# Editing a nanobody against a ubiquitin-like domain-containing protein

The target is a ubiquitin-like domain-containing protein from Tetrapoda.

Target sequence: MEVVEVVELSGAETRPQIRVTVKTPKDKEEIVICNRASVKEFKEEISRRVKVQQDQLVLIFAGKILKDGDTLNQHGIKAGLTVHLVIKTPQKAQDPMATPTSPPSPPDSASAPSTTPASPAAPAQS

Starting nanobody, numbered sequentially along the chain: EVQLVESGGGLVQAGGFLRLSCELRGSGLRALSVAWFRQAPGKEREFVAGMNRKTLYAEFVKGRFTISRDNAKSTVYLQMSSLKPEDTAIYFCARSDYYIPPDDEWWFVYWGRGTQVTVSS

Modelled complex:
């Protein structure tokens, strides 16, 4: 079975293809795409695979959010590298967890389980 | 413009206590995931503590550190106690405006410059 030959100069693709790992918070996907593809084209392929609209996709590589107008090559994204994907909640009002200006009350959930001991007044001295 | 400013590092004896602060400049309420990482000389940066909807600690913390947050001051804290020499490192604050797993550094786009913690034996 010769299914692993992804770089073929004949057949459907005339440009070299690369296999890139796209890691989400819960799992990862292997995406095959032309090495000269734009970020927008990459998002289109990811959208098909994970069944999520493109405008919900935020791609992060090398500490940067990738812009649709950039190319994978511009960012140095090569075969075998990992791009991190955040799927943001739709901003269309129906999802209360997705509101752009009222995030869940972080102090409520974040601080309650780990209250800083008040005035550990003795630290650092003797 | 988003900026993270750590403070509170310093020299402390083993068994001692420090409180690190990270000011979340640039709409700090939008910081849905925050974390502390540390990097000792010659080592890779490693996760210490983080929060999104839940709080998560690295296994080596073992109850000695507490992450907390004060939204009124737009500040994240790392309360450190029972400090050991192996805790010596530069401690970095990190922020994402999305809910992400806070223990994987590659999800974070915004980082502070770090604050040095030195624990003498």
């Amino acid at each position: 079975m010769e299914v692993v030959e992804v770089v073929e100069l004949s057949g459907a693709e005339t440009r070299p293809q690369i296999r890139v790992t796209v890691k989400t918070p819960k799992d990862k996907e292997e995406i095959v795409i032309c090495n000269r593809a734009s970020v927008k084209e990459f998002k289109e392929e990811i959208s098909r695979r994970v069944k999520v609209q493109q405008d919900q996709l935020v791609l992060i590589f090398a500490g940067k959010i990738l812009k649709d107008g950039d190319t994978l090559n511009q960012h140095g994204i090569k075969a075998g590298l990992t791009v991190h994907l955040v799927i943001k909640t739709p901003q269309k009002a129906q999802d209360p967890m997705a509101t752009p200006t009222s995030p869940p009350s972080p102090p409520d959930s974040a601080s309650a389980p780990s209250t800083t001991p008040a005035s550990p007044a003795a630290p650092a001295q003797s | 413009e988003v900026q993270l400013v750590e403070s509170g590092g310093g020299l402390v004896q083993a068994g001692g206590f420090l409180r690190l602060s990270c000011e979340l400049r640039g709409s700090g309420l939008r910081a849905l995931s925050v974390a502390w990482f540390r990097q000792a000389p010659g080592k890779e940066r490693e996760f210490v503590a983080g929060m999104n909807r839940k709080t998560l600690y690295a296994e080596f913390v073992k109850g000695r550190f507490t992450i907390s947050r004060d939204n009124a001051k737009s500040t994240v804290y790392l309360q450190m106690s029972s400090l050991k020499p192996e805790d010596t490192a530069i401690y970095f604050c990190a922020r994402s405006d999305y809910y992400i797993p806070p223990d994987d550094e590659w999800w974070f786009v915004y980082w502070g410059r770090g604050t040095q913690v030195t624990v003498s034996s």

All structures and binding outcomes here were computed, and no affinity measurement supports them.

## W106G

Trp106, in the binder's CDR3 loop, packed against the target's His84. Given W106G, the model expected greatly improved binding, and the variant became the best design so far.

Gly106 only grazed the target's Ile60 and His84. The pose shifted, and the binder's Asp104 now packed against His84, while its Trp107 lost contact with the target's Val86. Removing the bulky ring may have let the loop settle more comfortably, outweighing the lost packing.

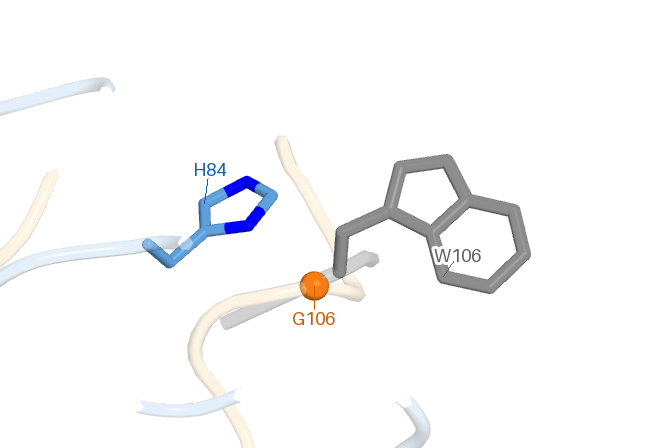
W106G beside His84, with the old side chain in gray, the new residue in orange and the target in blue. The close-ups each come from a single predicted structure, whose polar contacts are dashed; the discussion ignores those that don't recur across predictions.

## L29F/G106I

The binder's Leu29, in CDR1, had no steady target contact, and Gly106 made only glancing ones. With L29F/G106I, the binder was predicted to bind far less strongly, and both edits were dropped.

No reliable pose emerged. A branched isoleucine could have crowded the loop near the target's His84, but its effect could not be separated from that of Phe29.

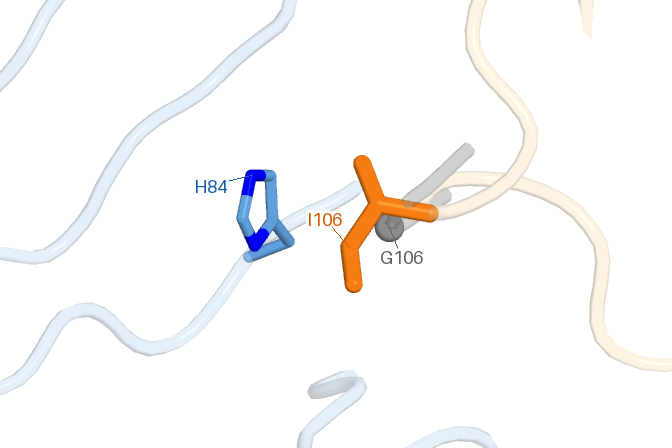
G106I beside the target's His84.

## L29R/W107Y

The binder's Leu29 lay outside the interface, whereas Trp107 in CDR3 rested on the target's Lys23, Thr24, Pro25 and His84. L29R/W107Y probably improved binding, according to the prediction, and this variant became the best design so far.

In a shifted pose, Tyr107 hydrogen-bonded to the target's backbone at Lys23 and Thr24 and packed against Pro25, His84 and Val86. Tyrosine combines a flat packing surface with a hydroxyl, which plausibly suited this mix of side chains and exposed backbone. Arg29 made no steady contact, but neither edit was tested alone, so the gain belonged to the pair.

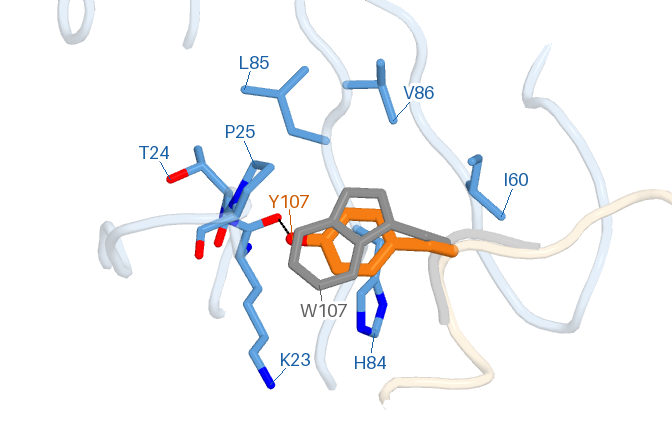
W107Y among the target's Lys23, Thr24, Pro25, His84 and Val86, with the old binder laid onto the new pose.

## Y107D

The binder's Tyr107 supplied both backbone hydrogen bonds and packing. Given Y107D, the model expected sharply diminished binding, so tyrosine stayed.

The variant could not be placed with confidence. Aspartate probably lacked the reach and surface of the ring, and burying its charge near the target's Pro25 and Val86 would have been costly.

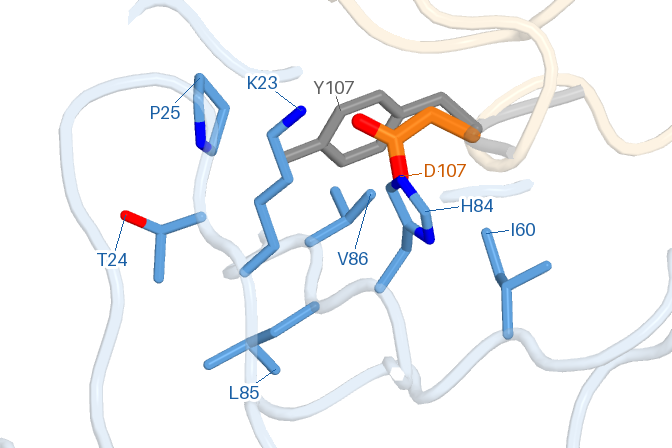
Y107D overlaid on the earlier pose, among the target's Lys23, Thr24, Pro25, His84 and Val86.

## Y107I

The ring of the binder's Tyr107 lay against the target's Pro25, His84 and Val86. Edited by Y107I, the binder was predicted to bind much less strongly, and the edit was discarded.

No dependable pose was found. Isoleucine is hydrophobic, but its short, branched side chain can neither lie flat nor form hydrogen bonds, and either shortcoming may have mattered.

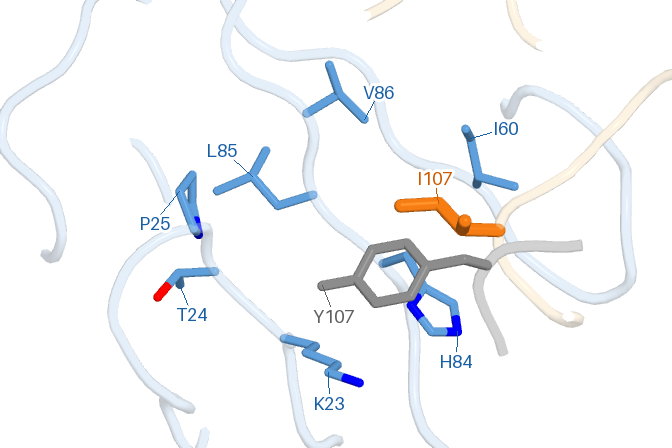
Y107I among the target's Lys23, Thr24, Pro25, His84 and Val86.

## D104N

Asp104, in the binder's CDR3, formed a salt bridge with the target's Lys23 and both hydrogen-bonded to and packed against His84. D104N probably impaired binding severely, by the model's estimate, and aspartate was retained.

In a different pose, Asn104 kept the hydrogen bond to His84 but lost the salt bridge and the packing. Because the two side chains are nearly the same size, the negative charge was the likely missing ingredient.

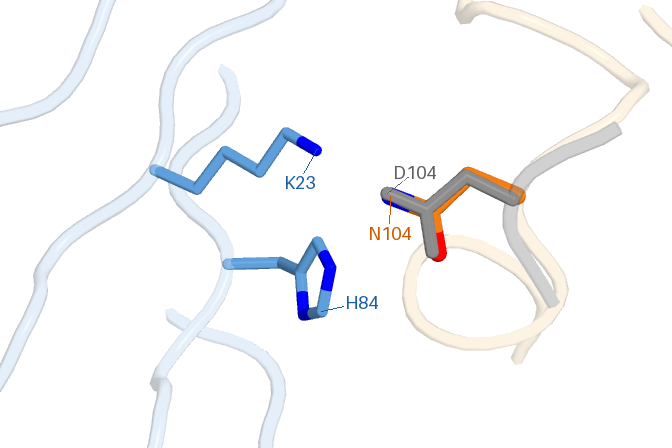
D104N beside the target's Lys23 and His84.

## Y107L

Besides packing, the binder's Tyr107 reached the target's backbone at Lys23 and Thr24. Given Y107L, the expected binding was greatly diminished, and the edit was not kept.

The pose was left uncertain. Leucine branches farther from the backbone than isoleucine, yet it also failed, suggesting that aliphatic bulk could not replace an aromatic ring able to form hydrogen bonds.

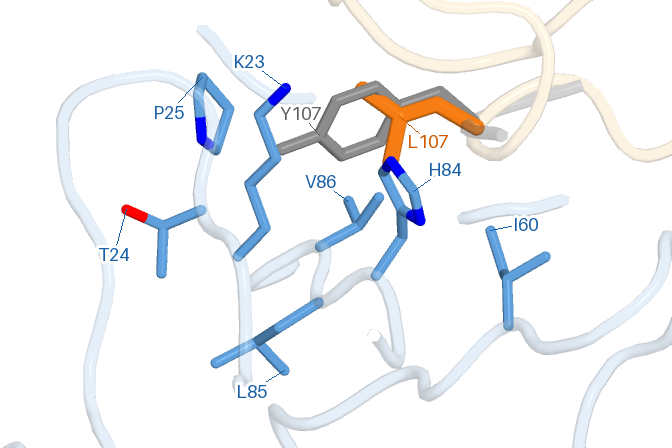
Y107L overlaid on the earlier pose, among the target's Lys23, Thr24, Pro25, His84 and Val86.

## G106W

The binder's Gly106 brushed the target's Ile60 and His84. With the original tryptophan restored by G106W, the binder was predicted to bind far less strongly, so glycine remained.

Tryptophan had packed on His84 in the starting design, but alongside Arg29 and Tyr107 it gave no trustworthy pose. The shifted loop may have needed the space or the backbone freedom that glycine provided.

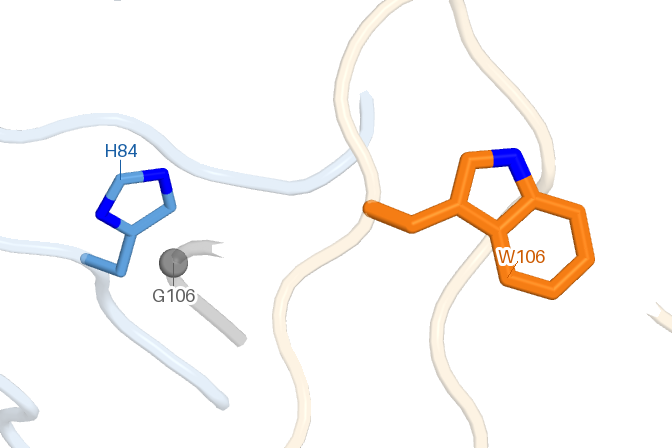
G106W overlaid on the earlier pose, beside the target's His84.

## G106V/Y110V

In the binder's CDR3, Gly106 scarcely met the target and Tyr110 had no steady contact with it. G106V/Y110V probably impaired binding greatly, the model indicated, and neither edit was carried forward.

No convincing pose resulted. This fitted a preference for glycine at 106, although removing the ring at 110 might also have unsettled the loop.

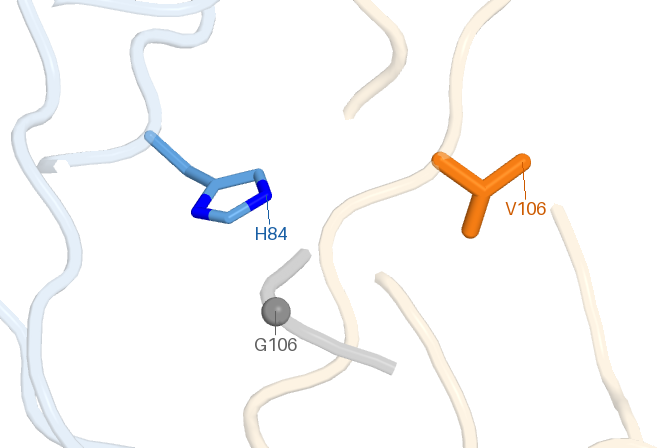
G106V overlaid on the earlier pose, beside the target's His84.

## V109Y

Val109, in the binder's CDR3, packed against the target's Ile60, Gly63 and Ile65. Given V109Y, the model expected heavily diminished binding, and valine was kept.

The variant had no well-defined pose. Two isoleucines and a glycine offer a largely nonpolar patch, where a compact valine presumably fitted and a long aromatic side chain did not.

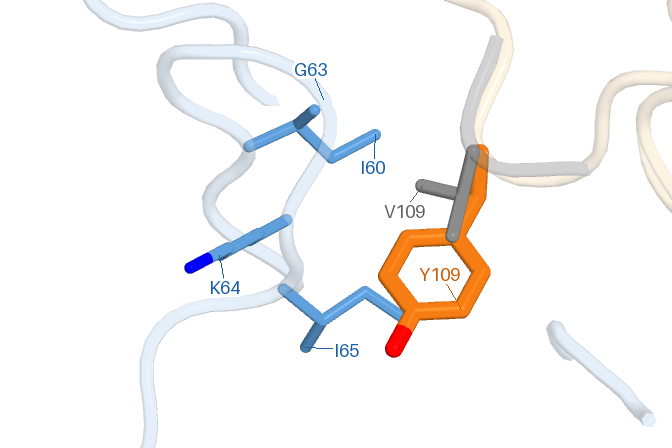
V109Y overlaid on the earlier pose, near the target's Ile60, Gly63, Lys64 and Ile65.

## Y107K

The binder's Tyr107 bridged the target's Lys23–Pro25 segment and the strand carrying His84 and Val86. Edited by Y107K, the binder was expected to bind much less strongly, and the variant was set aside.

The model settled on no pose. Lysine is long and can donate hydrogen bonds, but it lacks a rigid face, and its positive charge may have been unwelcome near the target's Lys23.

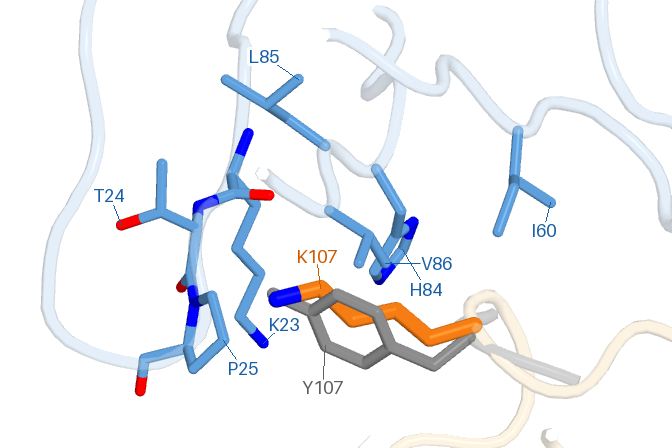
Y107K overlaid on the earlier pose, among the target's Lys23, Thr24, Pro25, His84 and Val86.

## D104Q/Y107S

The binder's Asp104 and Tyr107 both engaged the target's Lys23 and His84. D104Q/Y107S probably impaired binding severely, as modelled, and both edits were rejected.

No pose could be assigned with confidence. Glutamine removed the charge, while serine kept a hydroxyl without the ring that would hold it out toward the target. Either loss could have been enough.

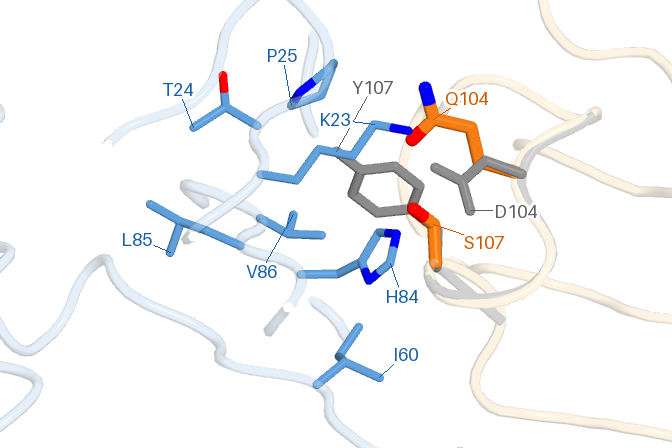
D104Q/Y107S overlaid on the earlier pose, near the target's Lys23, Thr24, Pro25, His84 and Val86.

## V109K

The binder's Val109 sat on the patch between the target's Ile60 and Ile65. Given V109K, the expected binding was far weaker, and the best design so far was unchanged.

The placement was unreliable. Lysine probably brought too much length, as tyrosine had, and added a charge to a hydrophobic contact.

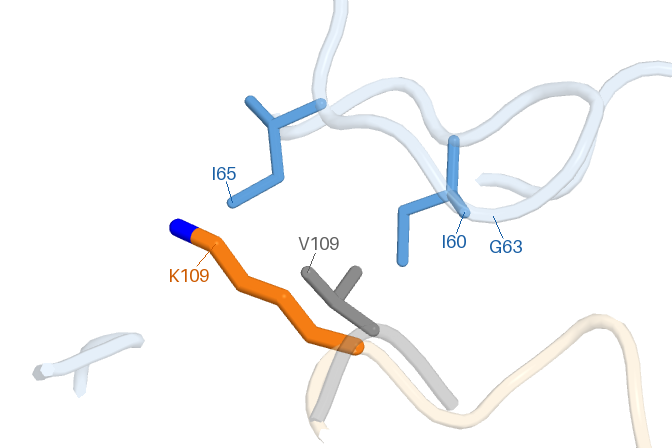
V109K overlaid on the earlier pose, near the target's Ile60, Gly63 and Ile65.

## R30T/Y110W

Neither the binder's Arg30, in CDR1, nor its Tyr110 touched the target steadily. With R30T/Y110W, the binder was predicted to bind less strongly, and the pair was dropped.

The pose changed, but neither new residue gained a steady contact. The contacts did not explain this more moderate decline or show which edit caused it.

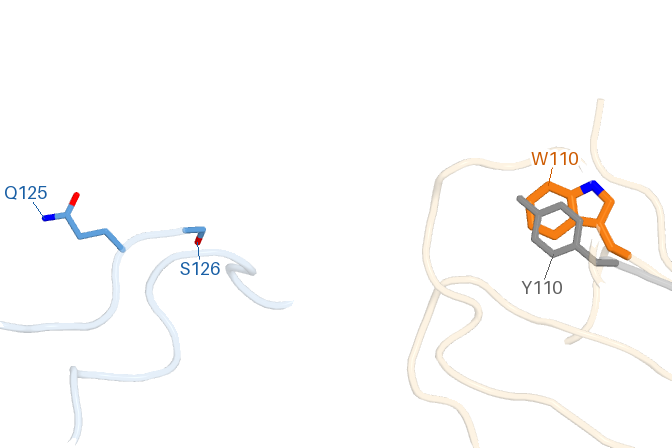
Y110W with the target's Gln125 and Ser126.

## L32N

Leu32, in the binder's CDR1, had no steady target contact. L32N probably improved binding, according to the prediction, and the variant became the best design so far.

The pose differed, yet Asn32 also stayed off the target, so no direct contact accounted for the gain. A polar residue here may have changed how CDR1 sat against the rest of the binder.

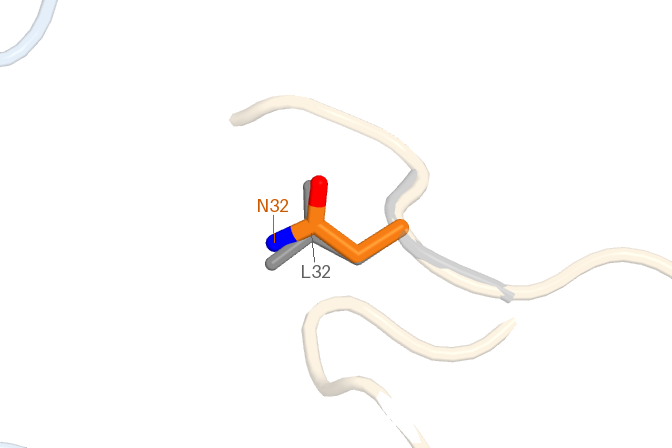
L32N, with the old binder laid onto the new pose and no target residue close enough to draw.

## I100R

Ile100, in the binder's CDR3, lightly touched the target's Val86. Given I100R, the model expected greatly diminished binding, and isoleucine stayed.

No credible pose was obtained. So light a contact hardly explained the loss, but a long, charged arginine may have fitted poorly beside Val86 or disturbed the loop's shape.

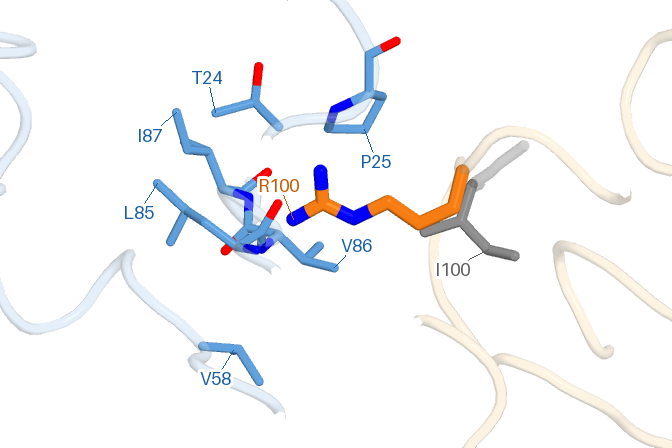
I100R overlaid on the earlier pose, near the target's Thr24, Pro25, Val58, Leu85, Val86 and Ile87.

## The final design

The best design overall carried L29R/L32N/W106G/W107Y. It was predicted to bind far better than the starting nanobody, through a confidently modelled interface.

Final sequence: EVQLVESGGGLVQAGGFLRLSCELRGSGRRANSVAWFRQAPGKEREFVAGMNRKTLYAEFVKGRFTISRDNAKSTVYLQMSSLKPEDTAIYFCARSDYYIPPDDEGYFVYWGRGTQVTVSS

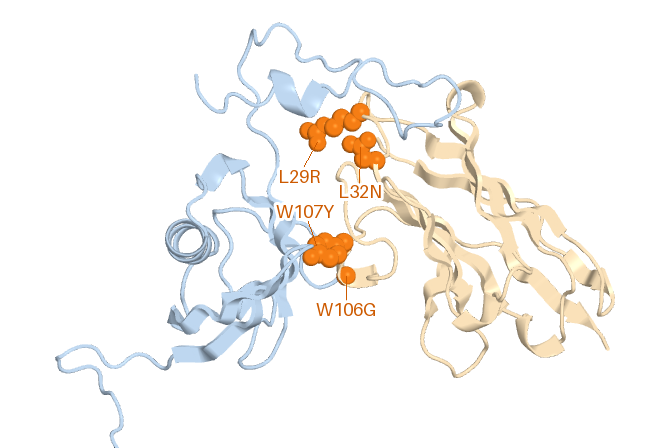
The final complex, with the target in pale blue, the binder in pale orange and the side chains that differ from the start as orange spheres.

## What the predictions favor

The modelled interface rested on CDR3. At binder position 107, the predictions favored tyrosine, packing on the target's Pro25, His84 and Val86 while hydrogen-bonding to the backbone of Lys23 and Thr24. At 104 they favored a negatively charged aspartate facing the target's Lys23 and His84, and at 109 a compact hydrophobic side chain against Ile60, Gly63 and Ile65.

The binder's Tyr98 packed on the target's Val58, Val86 and Lys88, and its Pro101 on Pro25, although neither was varied. Glycine was preferred at binder position 106 despite making almost no contact, and Asn32 helped from outside the interface.

The predictions argued against bulk at binder position 106, a neutral amide at 104, aliphatic or charged replacements at 107, long side chains at 109 and arginine at 100.